Target, the bacterial regulatory protein GemA or a domain of it: MTPKQRKFRADLIQIIHILKAEKGIDDEMYRAILFERYGVDSSTLLDIDELKDFAIILGYKGFETRKAKANREIESHIETTNRGTSTKTQIATILKMWRNSKVVRNKDIAGLLSYCNRILGYIPFSLGMMSKSDASKMINAIKNLK

Starting design, an 83-residue minibinder: MSKEEVIKKLEQLIEEFEKAAREGDEEKLKEVSHQISRLVLRYLPVTINFLMAHYFVVKQPTPERVENFLSIVKALLEVYKSQ

In silico complex, binder last:
Amino acid sequence: MTPKQRKFRADLIQIIHILKAEKGIDDEMYRAILFERYGVDSSTLLDIDELKDFAIILGYKGFETRKAKANREIESHIETTNRGTSTKTQIATILKMWRNSKVVRNKDIAGLLSYCNRILGYIPFSLGMMSKSDASKMINAIKNLK
Amino acid sequence: MSKEEVIKKLEQLIEEFEKAAREGDEEKLKEVSHQISRLVLRYLPVTINFLMAHYFVVKQPTPERVENFLSIVKALLEVYKSQ
Repeated sequence: MTPKQRKFRADLIQIIHILKAEKGIDDEMYRAILFERYGVDSSTLLDIDELKDFAIILGYKGFETRKAKANREIESHIETTNRGTSTKTQIATILKMWRNSKVVRNKDIAGLLSYCNRILGYIPFSLGMMSKSDASKMINAIKNLK
Repeated sequence: MSKEEVIKKLEQLIEEFEKAAREGDEEKLKEVSHQISRLVLRYLPVTINFLMAHYFVVKQPTPERVENFLSIVKALLEVYKSQ
């Protein structure tokens, strides 16, 4: 494995750990998920293709493919069925304000979710998974961006 | 397995899961959830929401976790049917 491949692999593992923490996945759940999908108990045992697959599953957009985009759309569909979560109106408002912001450089959904982490203290898996209260906080936060 | 065979088997497993939930049979719930997971992981789109929901229901099948797992599985199945 070349030094460049070694660096890329290390970066992937770091991205995975950041996303793990942001989704509230503790070590026990993390090992169980790895075992269920890959048959291993540590991300250090995954090859580069498996690391890319796992990063995509956790929501990383750096390898956006047609499959990754389809998976995001499936997750959006699932989230609209969850009880006690943000309304369609709140989601639409958040997306419109984010797209129209003059301050935001990266206007894709990954940028918005990262901003959610800053405001809420966690990354929602999707906008619909936020509570109504958290969605309201995001609307106010984006409104005050200057 | 063909797409139609996967759909029929998942529908059967969903019914078994729902029956186990009504009966309060936690070991059957866990067993059936693993059977559902094997089909989802092989044939359906894999999402982090499914992986987490499966983990939670296996760890402790509370009514909320059971309902969440079912909701996710049913949504994935509907997407699969529409492809």

The site is a largely helical surface of GemA, where hydrophobic Ile25, Met29, Ile33, Ile57 and Leu58 are bordered by charged Lys23, Glu28, Glu36 and Arg37. The binder covers it mainly with helix 3 and the preceding loop, while its helix 4 meets target Ile74 and Ile78. All structures and effects described here are computed predictions, unverified by measurement.

Round 1 combines I48R, H54F and Y55M. In helix 3, Ile48 sits against target Lys23, Ile25, Ile57 and Leu58, His54 grazes Glu36, and Tyr55 covers Glu28, Met29 and Ala32. We would expect this variant to bind far more weakly than the starting design. The model finds no reliable placement for it. Burying a charge in the greasy pocket around position 48 is a plausible cause, though the mutations are not tested separately.

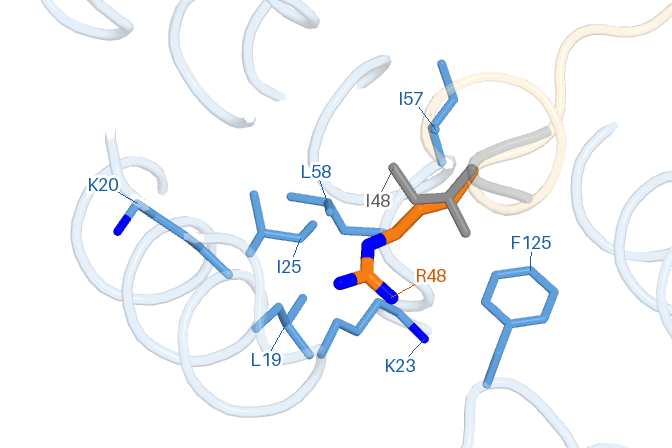
I48R, laid onto the earlier pose near target Lys23, Ile25, Ile57 and Leu58, with the old side chain gray, the new one orange and target residues blue. Here and below, any dashes link polar atoms that lie close in one sampled model; the discussion ignores those that don't recur across predictions.

Round 2 makes S71F in helix 4, where the serine only brushes target Thr81 and Asn82. The variant probably binds better, according to the model, and is carried forward. Phe71 reaches target Ile78, Lys88, Ile91 and Ala92, although binder Leu76 leaves Ile78. The ring likely buries nonpolar surface that serine is too small to cover.

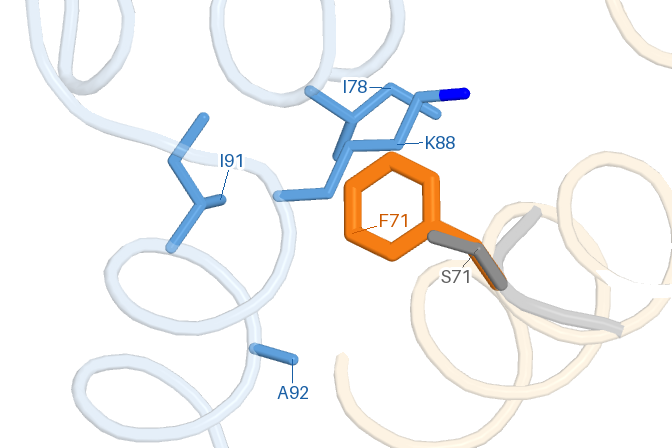
S71F with target Ile78, Lys88, Ile91 and Ala92.

Round 3 tests V46D, F56L and V79I. Loop residue Val46 contacts target Arg37 and Ile57, Phe56 in helix 3 contacts Met29, and Val79 in helix 4 contacts Ile74. The set is predicted to impair binding and is dropped. Leu56 and Ile79 keep those partners, and Asp46 forms a salt bridge with Arg37 but leaves Ile57. The binder also shifts, losing packing on target Glu75 and Lys88, which the new bridge apparently cannot offset.

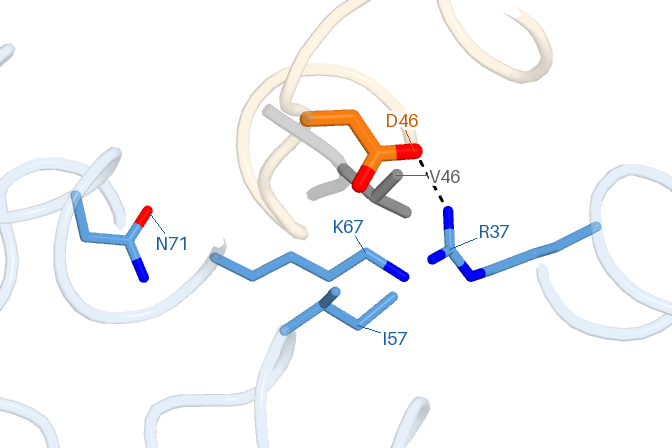
V46D with target Arg37, Ile57, Lys67 and Asn71.

Round 4 introduces V58K at a helix 3 position with no consistent target contact. Carrying it, the binder forms a weaker predicted interaction than the best design so far. Lys58 hardly reaches target Glu36. Binder Lys81 gains a backbone hydrogen bond to target Arg99, but Tyr55 loses its hydrogen bond to target Glu28. In this pose, the added charge seems to lack a firm partner.

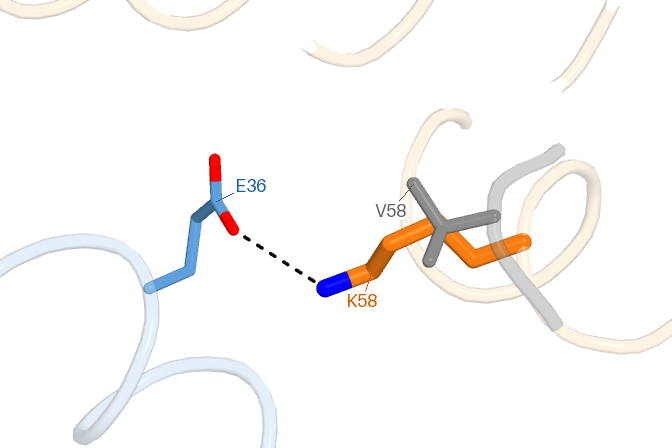
V58K with target Glu36.

Round 5 combines L51F, Y55F and L76I. Leu51 in helix 3 rests on target Ile33, Tyr55 hydrogen-bonds to Glu28 while covering Met29 and Ala32, and Leu76 in helix 4 skims Ile74. The result is a stronger predicted binder and becomes the best design so far. Phe51 spans target Ile33, Glu36, Arg37 and Ile57, Phe55 keeps the tyrosine's packing, and Ile76 settles on Ile74. The pose shifts, bringing the binder's loop against target Ala70 and Asn71, while Phe71 leaves Lys88. Fuller packing likely explains the gain, but no single mutation can be credited.

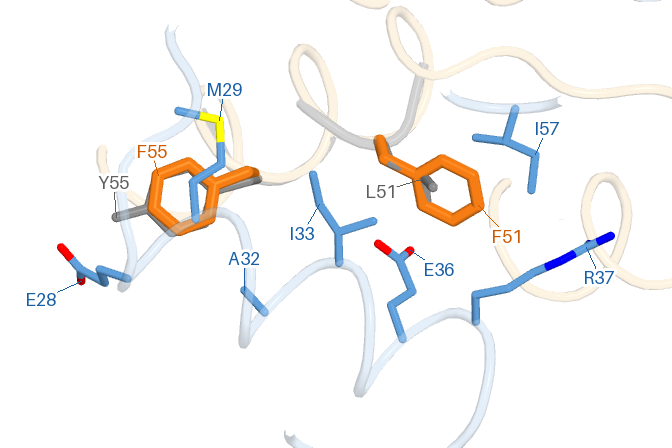
Y55F and L51F with target Glu28, Met29, Ala32, Ile33, Glu36, Arg37 and Ile57.

Round 6 tests N49E, F55Y and A75V. Asn49 in helix 3 lies against target Ile78 and Phe125, Phe55 against Glu28, Met29 and Ala32, and Ala75 in helix 4 against His77. Predicted binding is on par with the best design so far, which is retained. Glu49 pairs with target Lys23 but approaches the like charge of Glu75. Tyr55 regains the bond to Glu28, and Val75 adds Ile74. Gains and costs may cancel.

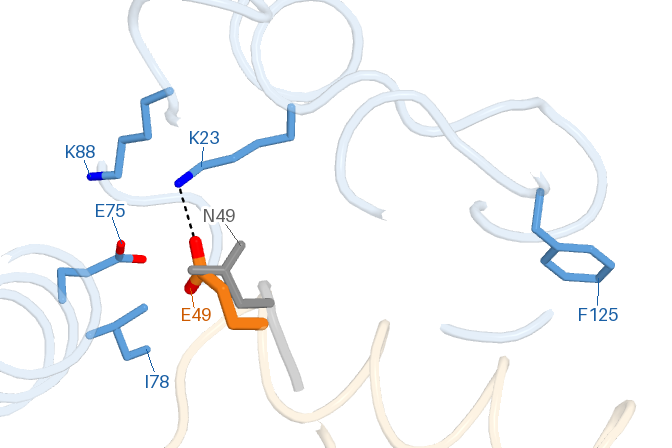
N49E with target Lys23, Glu75, Ile78 and Phe125.

Round 7 makes A53Q, E67R and V79I. Ala53 in helix 3 touches target Phe125, Glu67 in helix 4 forms a salt bridge with Arg83, and Val79 meets Glu73 and Ile74. We would expect much weaker binding than for the best design so far. Gln53 stays on Phe125 and Ile79 contacts Ile74 and His77, but Arg67 merely grazes target Asn82. The charge reversal removes the bridge and is a likely contributor.

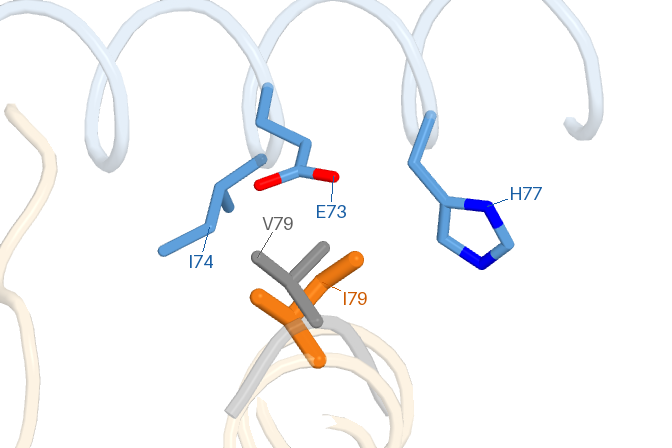
V79I with target Glu73, Ile74 and His77.

Round 8 combines F55L, E67L and A75I, replacing the ring over target Glu28, Met29 and Ala32, the partner of Arg83 and the methyl group against His77. In the model, this variant probably binds far worse. Leu55 no longer reaches Glu28, Leu67 turns to target Leu113 and Ser126, and Ile75 adds Ile74 and Ile78. Binder Phe56 also leaves target Ile123. The added nonpolar contacts appear not to repay the lost ring and salt bridge.

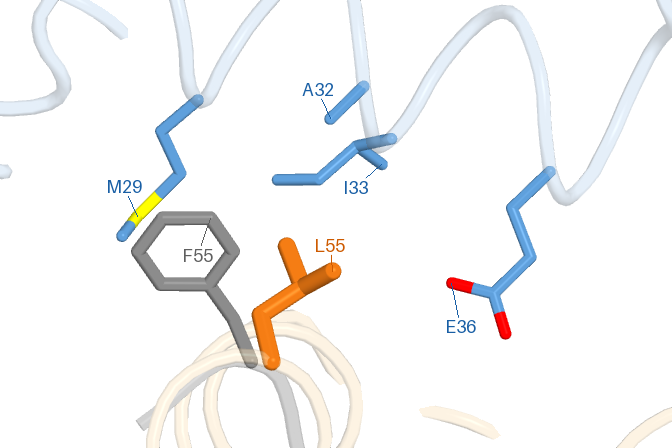
F55L with target Met29, Ala32, Ile33 and Glu36.

Round 9 tests V46N, F71M and E78D. Val46 touches target Ile57 and makes a backbone hydrogen bond to Asn71. Phe71 now lies among target Ile78, Thr81, Arg83 and Met129, and Glu78 in helix 4 hydrogen-bonds to His77. The set is predicted to leave binding about unchanged and is not adopted. Asn46 bonds to Arg37 instead, Met71 retains Ile78 and Met129, and Asp78 keeps the His77 bond. Methionine seems able to supply much of the ring's nonpolar bulk.

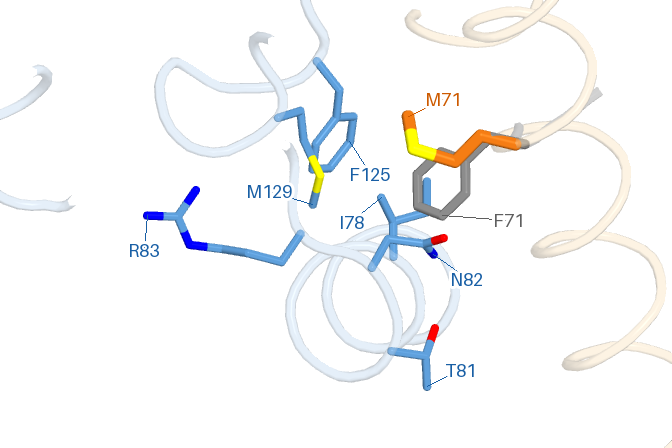
F71M with target Ile78, Thr81, Asn82, Arg83 and Met129.

Round 10 isolates A75V, where the alanine faces target His77. With it, the binder forms a weaker modelled interaction than the best design so far. Val75 adds target Ile74 and Ile78, yet binder Ile72 loses Phe125. The branched side chain may push helix 4 slightly away, and valine is also less suited to a helix than alanine.

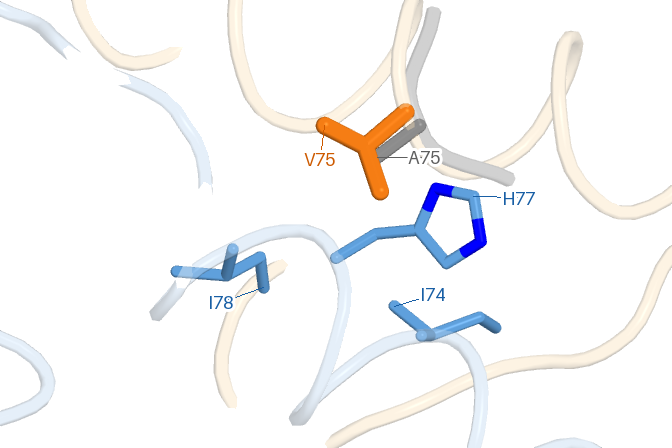
A75V with target Ile74, His77 and Ile78.

Round 11 combines A53G, K59I and E78D. Ala53 contacts target Phe125, Lys59 in helix 3 pairs with Glu28, and Glu78 bonds to His77. The result is a much weaker predicted binder. Gly53 and Ile59 make no lasting target contact, whereas Asp78 keeps its bond, as in round 9. That points to the lost salt bridge, or to glycine removing packing and loosening the helix.

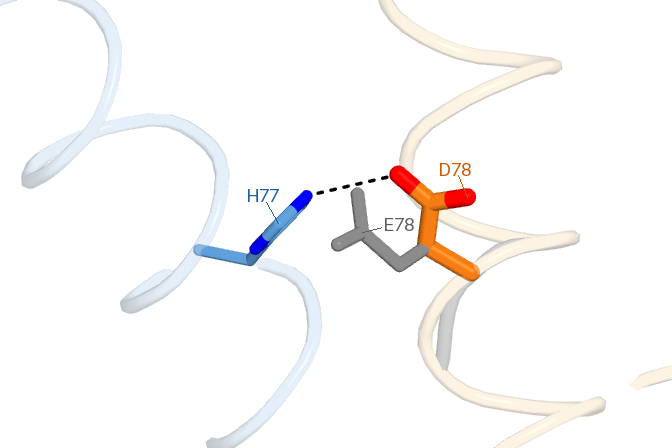
E78D with target His77.

Round 12 makes I48F, F51L and M52L in helix 3. Ile48 fills its pocket and shares a backbone hydrogen bond with target Ile57, Phe51 spans Ile33, Glu36, Arg37 and Ile57, and Met52 reaches Ile25, Met29, Ile123 and Phe125. Binding is predicted to be far looser. Phe48 keeps its neighbors but not the backbone bond, Leu51 gives up Arg37 and Ile57, and Leu52 gives up Ile25 and Ile123. All remain hydrophobic, so shape likely matters here.

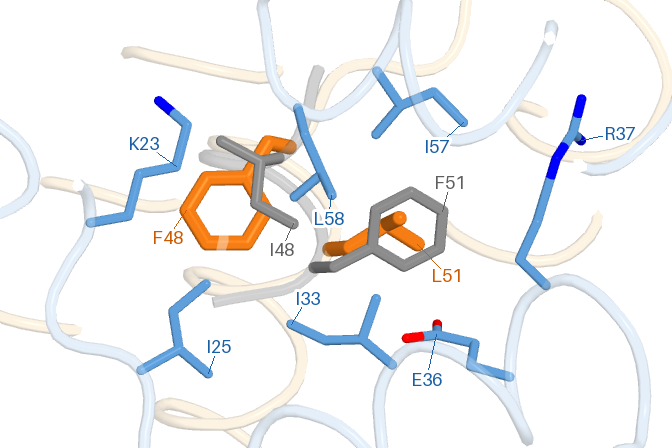
I48F and F51L with target Lys23, Ile25, Ile33, Glu36, Arg37, Ile57 and Leu58.

Round 13 tests V46S, H54A and I76L. Val46 engages target Ile57 and Asn71, His54 now hydrogen-bonds to Glu36, and Ile76 rests on Ile74. For this variant we would expect far weaker binding. No dependable pose emerges, so contacts cannot assign the cause, though alanine cannot make the histidine's bond.

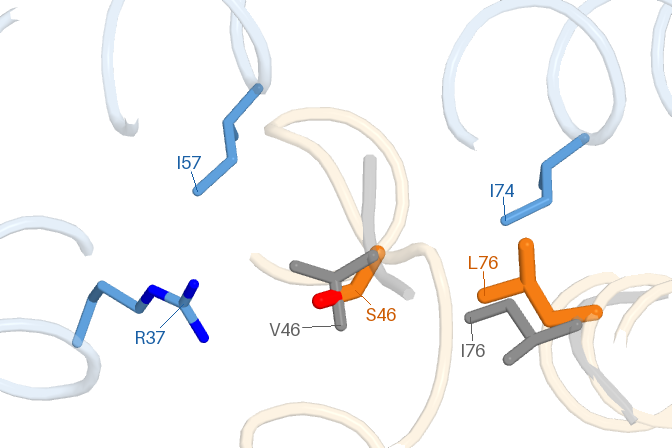
V46S and I76L, laid onto the earlier pose, with target Arg37, Ile57 and Ile74.

Round 14 combines L41K, F55W and F56I. Leu41 in helix 2 lies along target Glu36 and Arg37, with a backbone hydrogen bond to the latter. Phe55 covers Glu28, Met29 and Ala32, and Phe56 reaches Met29, Asn117 and Ile123. The model suggests that the variant binds much worse. Lys41 pairs with Glu36 and Trp55 keeps the same partners, but Ile56 falls out of contact, and binder Ser37 and Phe51 lose Glu36. Those losses probably outweigh the new salt bridge.

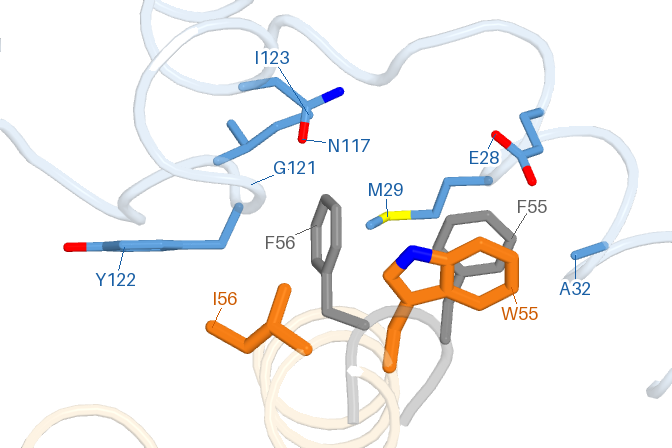
F55W and F56I with target Glu28, Met29, Ala32, Asn117 and Ile123.

Round 15 makes V46Q, E67N and V79R. Val46 contacts target Ile57 and Asn71, Glu67 pairs with Arg83, and Val79 lies on Glu73 and Ile74. The set is predicted to impair binding greatly. Gln46 bonds to target Arg37, Asn67 disengages and Arg79 only brushes Ile74. Since Asn46 makes the same exchange in round 9 with little net effect, positions 67 and 79 are likelier causes.

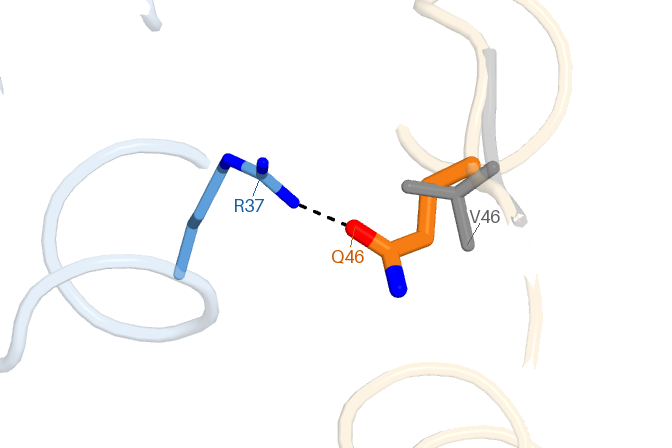
V46Q with target Arg37.

Round 16 tests M52E, F71P and I72V. Met52 lies among target Ile25, Met29, Ile123 and Phe125, Phe71 among Ile78, Thr81, Arg83 and Met129, and Ile72 in helix 4 against Ile78 and Phe125. Carrying these, the binder forms a far weaker predicted interaction. Glu52 bonds to target Ser126 but leaves Ile25, Ile123 and Phe125, Pro71 only skims Thr81, and Val72 keeps just Ile78. A charge among nonpolar residues and a proline within a helix are both likely costly.

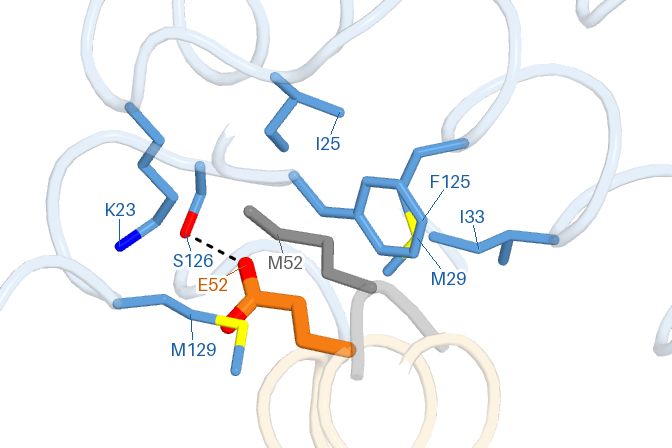
M52E with target Ile25, Met29, Phe125, Ser126 and Met129.

Round 17 combines F51W, R65K and N68T. Phe51 spans target Ile33, Glu36, Arg37 and Ile57. In helix 4, Arg65 bonds to the backbone of target Gly121 and Asn68 touches Phe125. The variant is a much weaker predicted binder. Lys65 and Thr68 preserve those contacts, while Trp51 trades Glu36 for target Phe54, and binder His54 loses its Glu36 bond. The larger ring may crowd its neighbor.

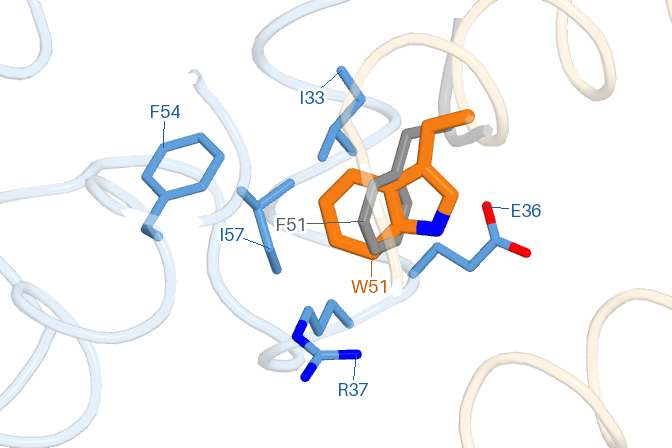
F51W with target Ile33, Glu36, Arg37, Phe54 and Ile57.

Round 18 makes H54V alone, replacing a hydrogen-bond partner of target Glu36. Modelled binding is far looser than for the best design so far. Val54 has no stable target contact, and binder Ile72 loses target Phe125. A short nonpolar side chain cannot engage the carboxylate, which likely explains the drop and fits rounds 13 and 17.

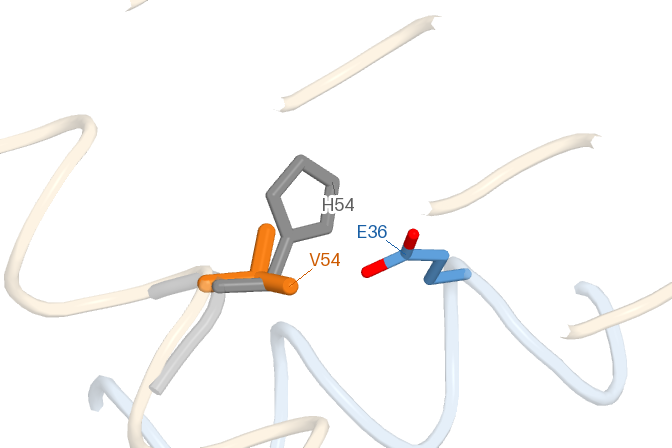
H54V with target Glu36.

Round 19 tests L41Q, N49E and V58K. Leu41 lies along target Glu36 and Arg37, Asn49 touches Ile78 and Phe125, and Val58 has no regular partner. We would expect stronger binding than for the best design so far, and the mutations are kept. Gln41 hydrogen-bonds to Arg37, Glu49 pairs with Lys23 despite nearby Glu75, and Lys58 forms a salt bridge with Glu36. Binder Gln83 also gains a bond to target Glu73. Charge complementarity probably helps, though no mutation is isolated. Unlike in round 4, Lys58 finds a partner, perhaps because of the shifted pose or the change at position 41.

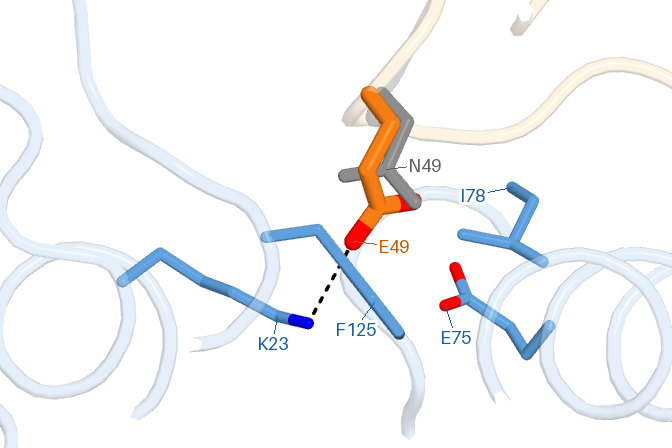
N49E with target Lys23, Glu75, Ile78 and Phe125.

The best design overall carries L41Q, N49E, L51F, Y55F, V58K, S71F and L76I. It is predicted to bind far better than the starting design, with a confidently modelled interface.

Final sequence: MSKEEVIKKLEQLIEEFEKAAREGDEEKLKEVSHQISRLVQRYLPVTIEFFMAHFFVKKQPTPERVENFLFIVKAILEVYKSQ

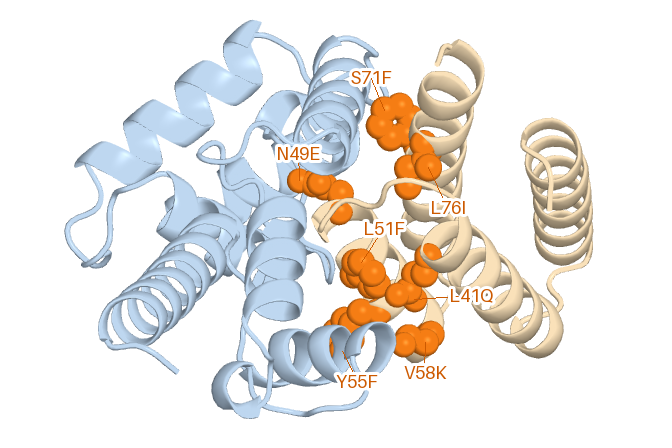
The final complex, with the target pale blue, the binder pale orange and side chains that differ from the start as orange spheres.

The predictions favor a closely fitted hydrophobic core on binder helix 3: Ile48 in the pocket by target Ile25, Ile57 and Leu58, Phe51 over Ile33, and Met52, Phe55 and Phe56 around Met29. On helix 4 they favor a large nonpolar residue at 71, against target Ile78 and Met129, and a small one at 75. Around the core, the favored polar partners are His54 and Lys58 for target Glu36, Lys59 for Glu28, Glu49 for Lys23 and Gln41 for Arg37. Every variant replacing Glu67 also fares much worse in the model, although its bridge to target Arg83 is not among the final contacts.

The predictions argue against charges at 48 or 52, glycine or proline in the contacting helices, and added bulk at 75. Apart from the single mutations at 54, 58, 71 and 75, this guidance is inferred from combinations, and the effect of Lys58 appears to depend on its surroundings.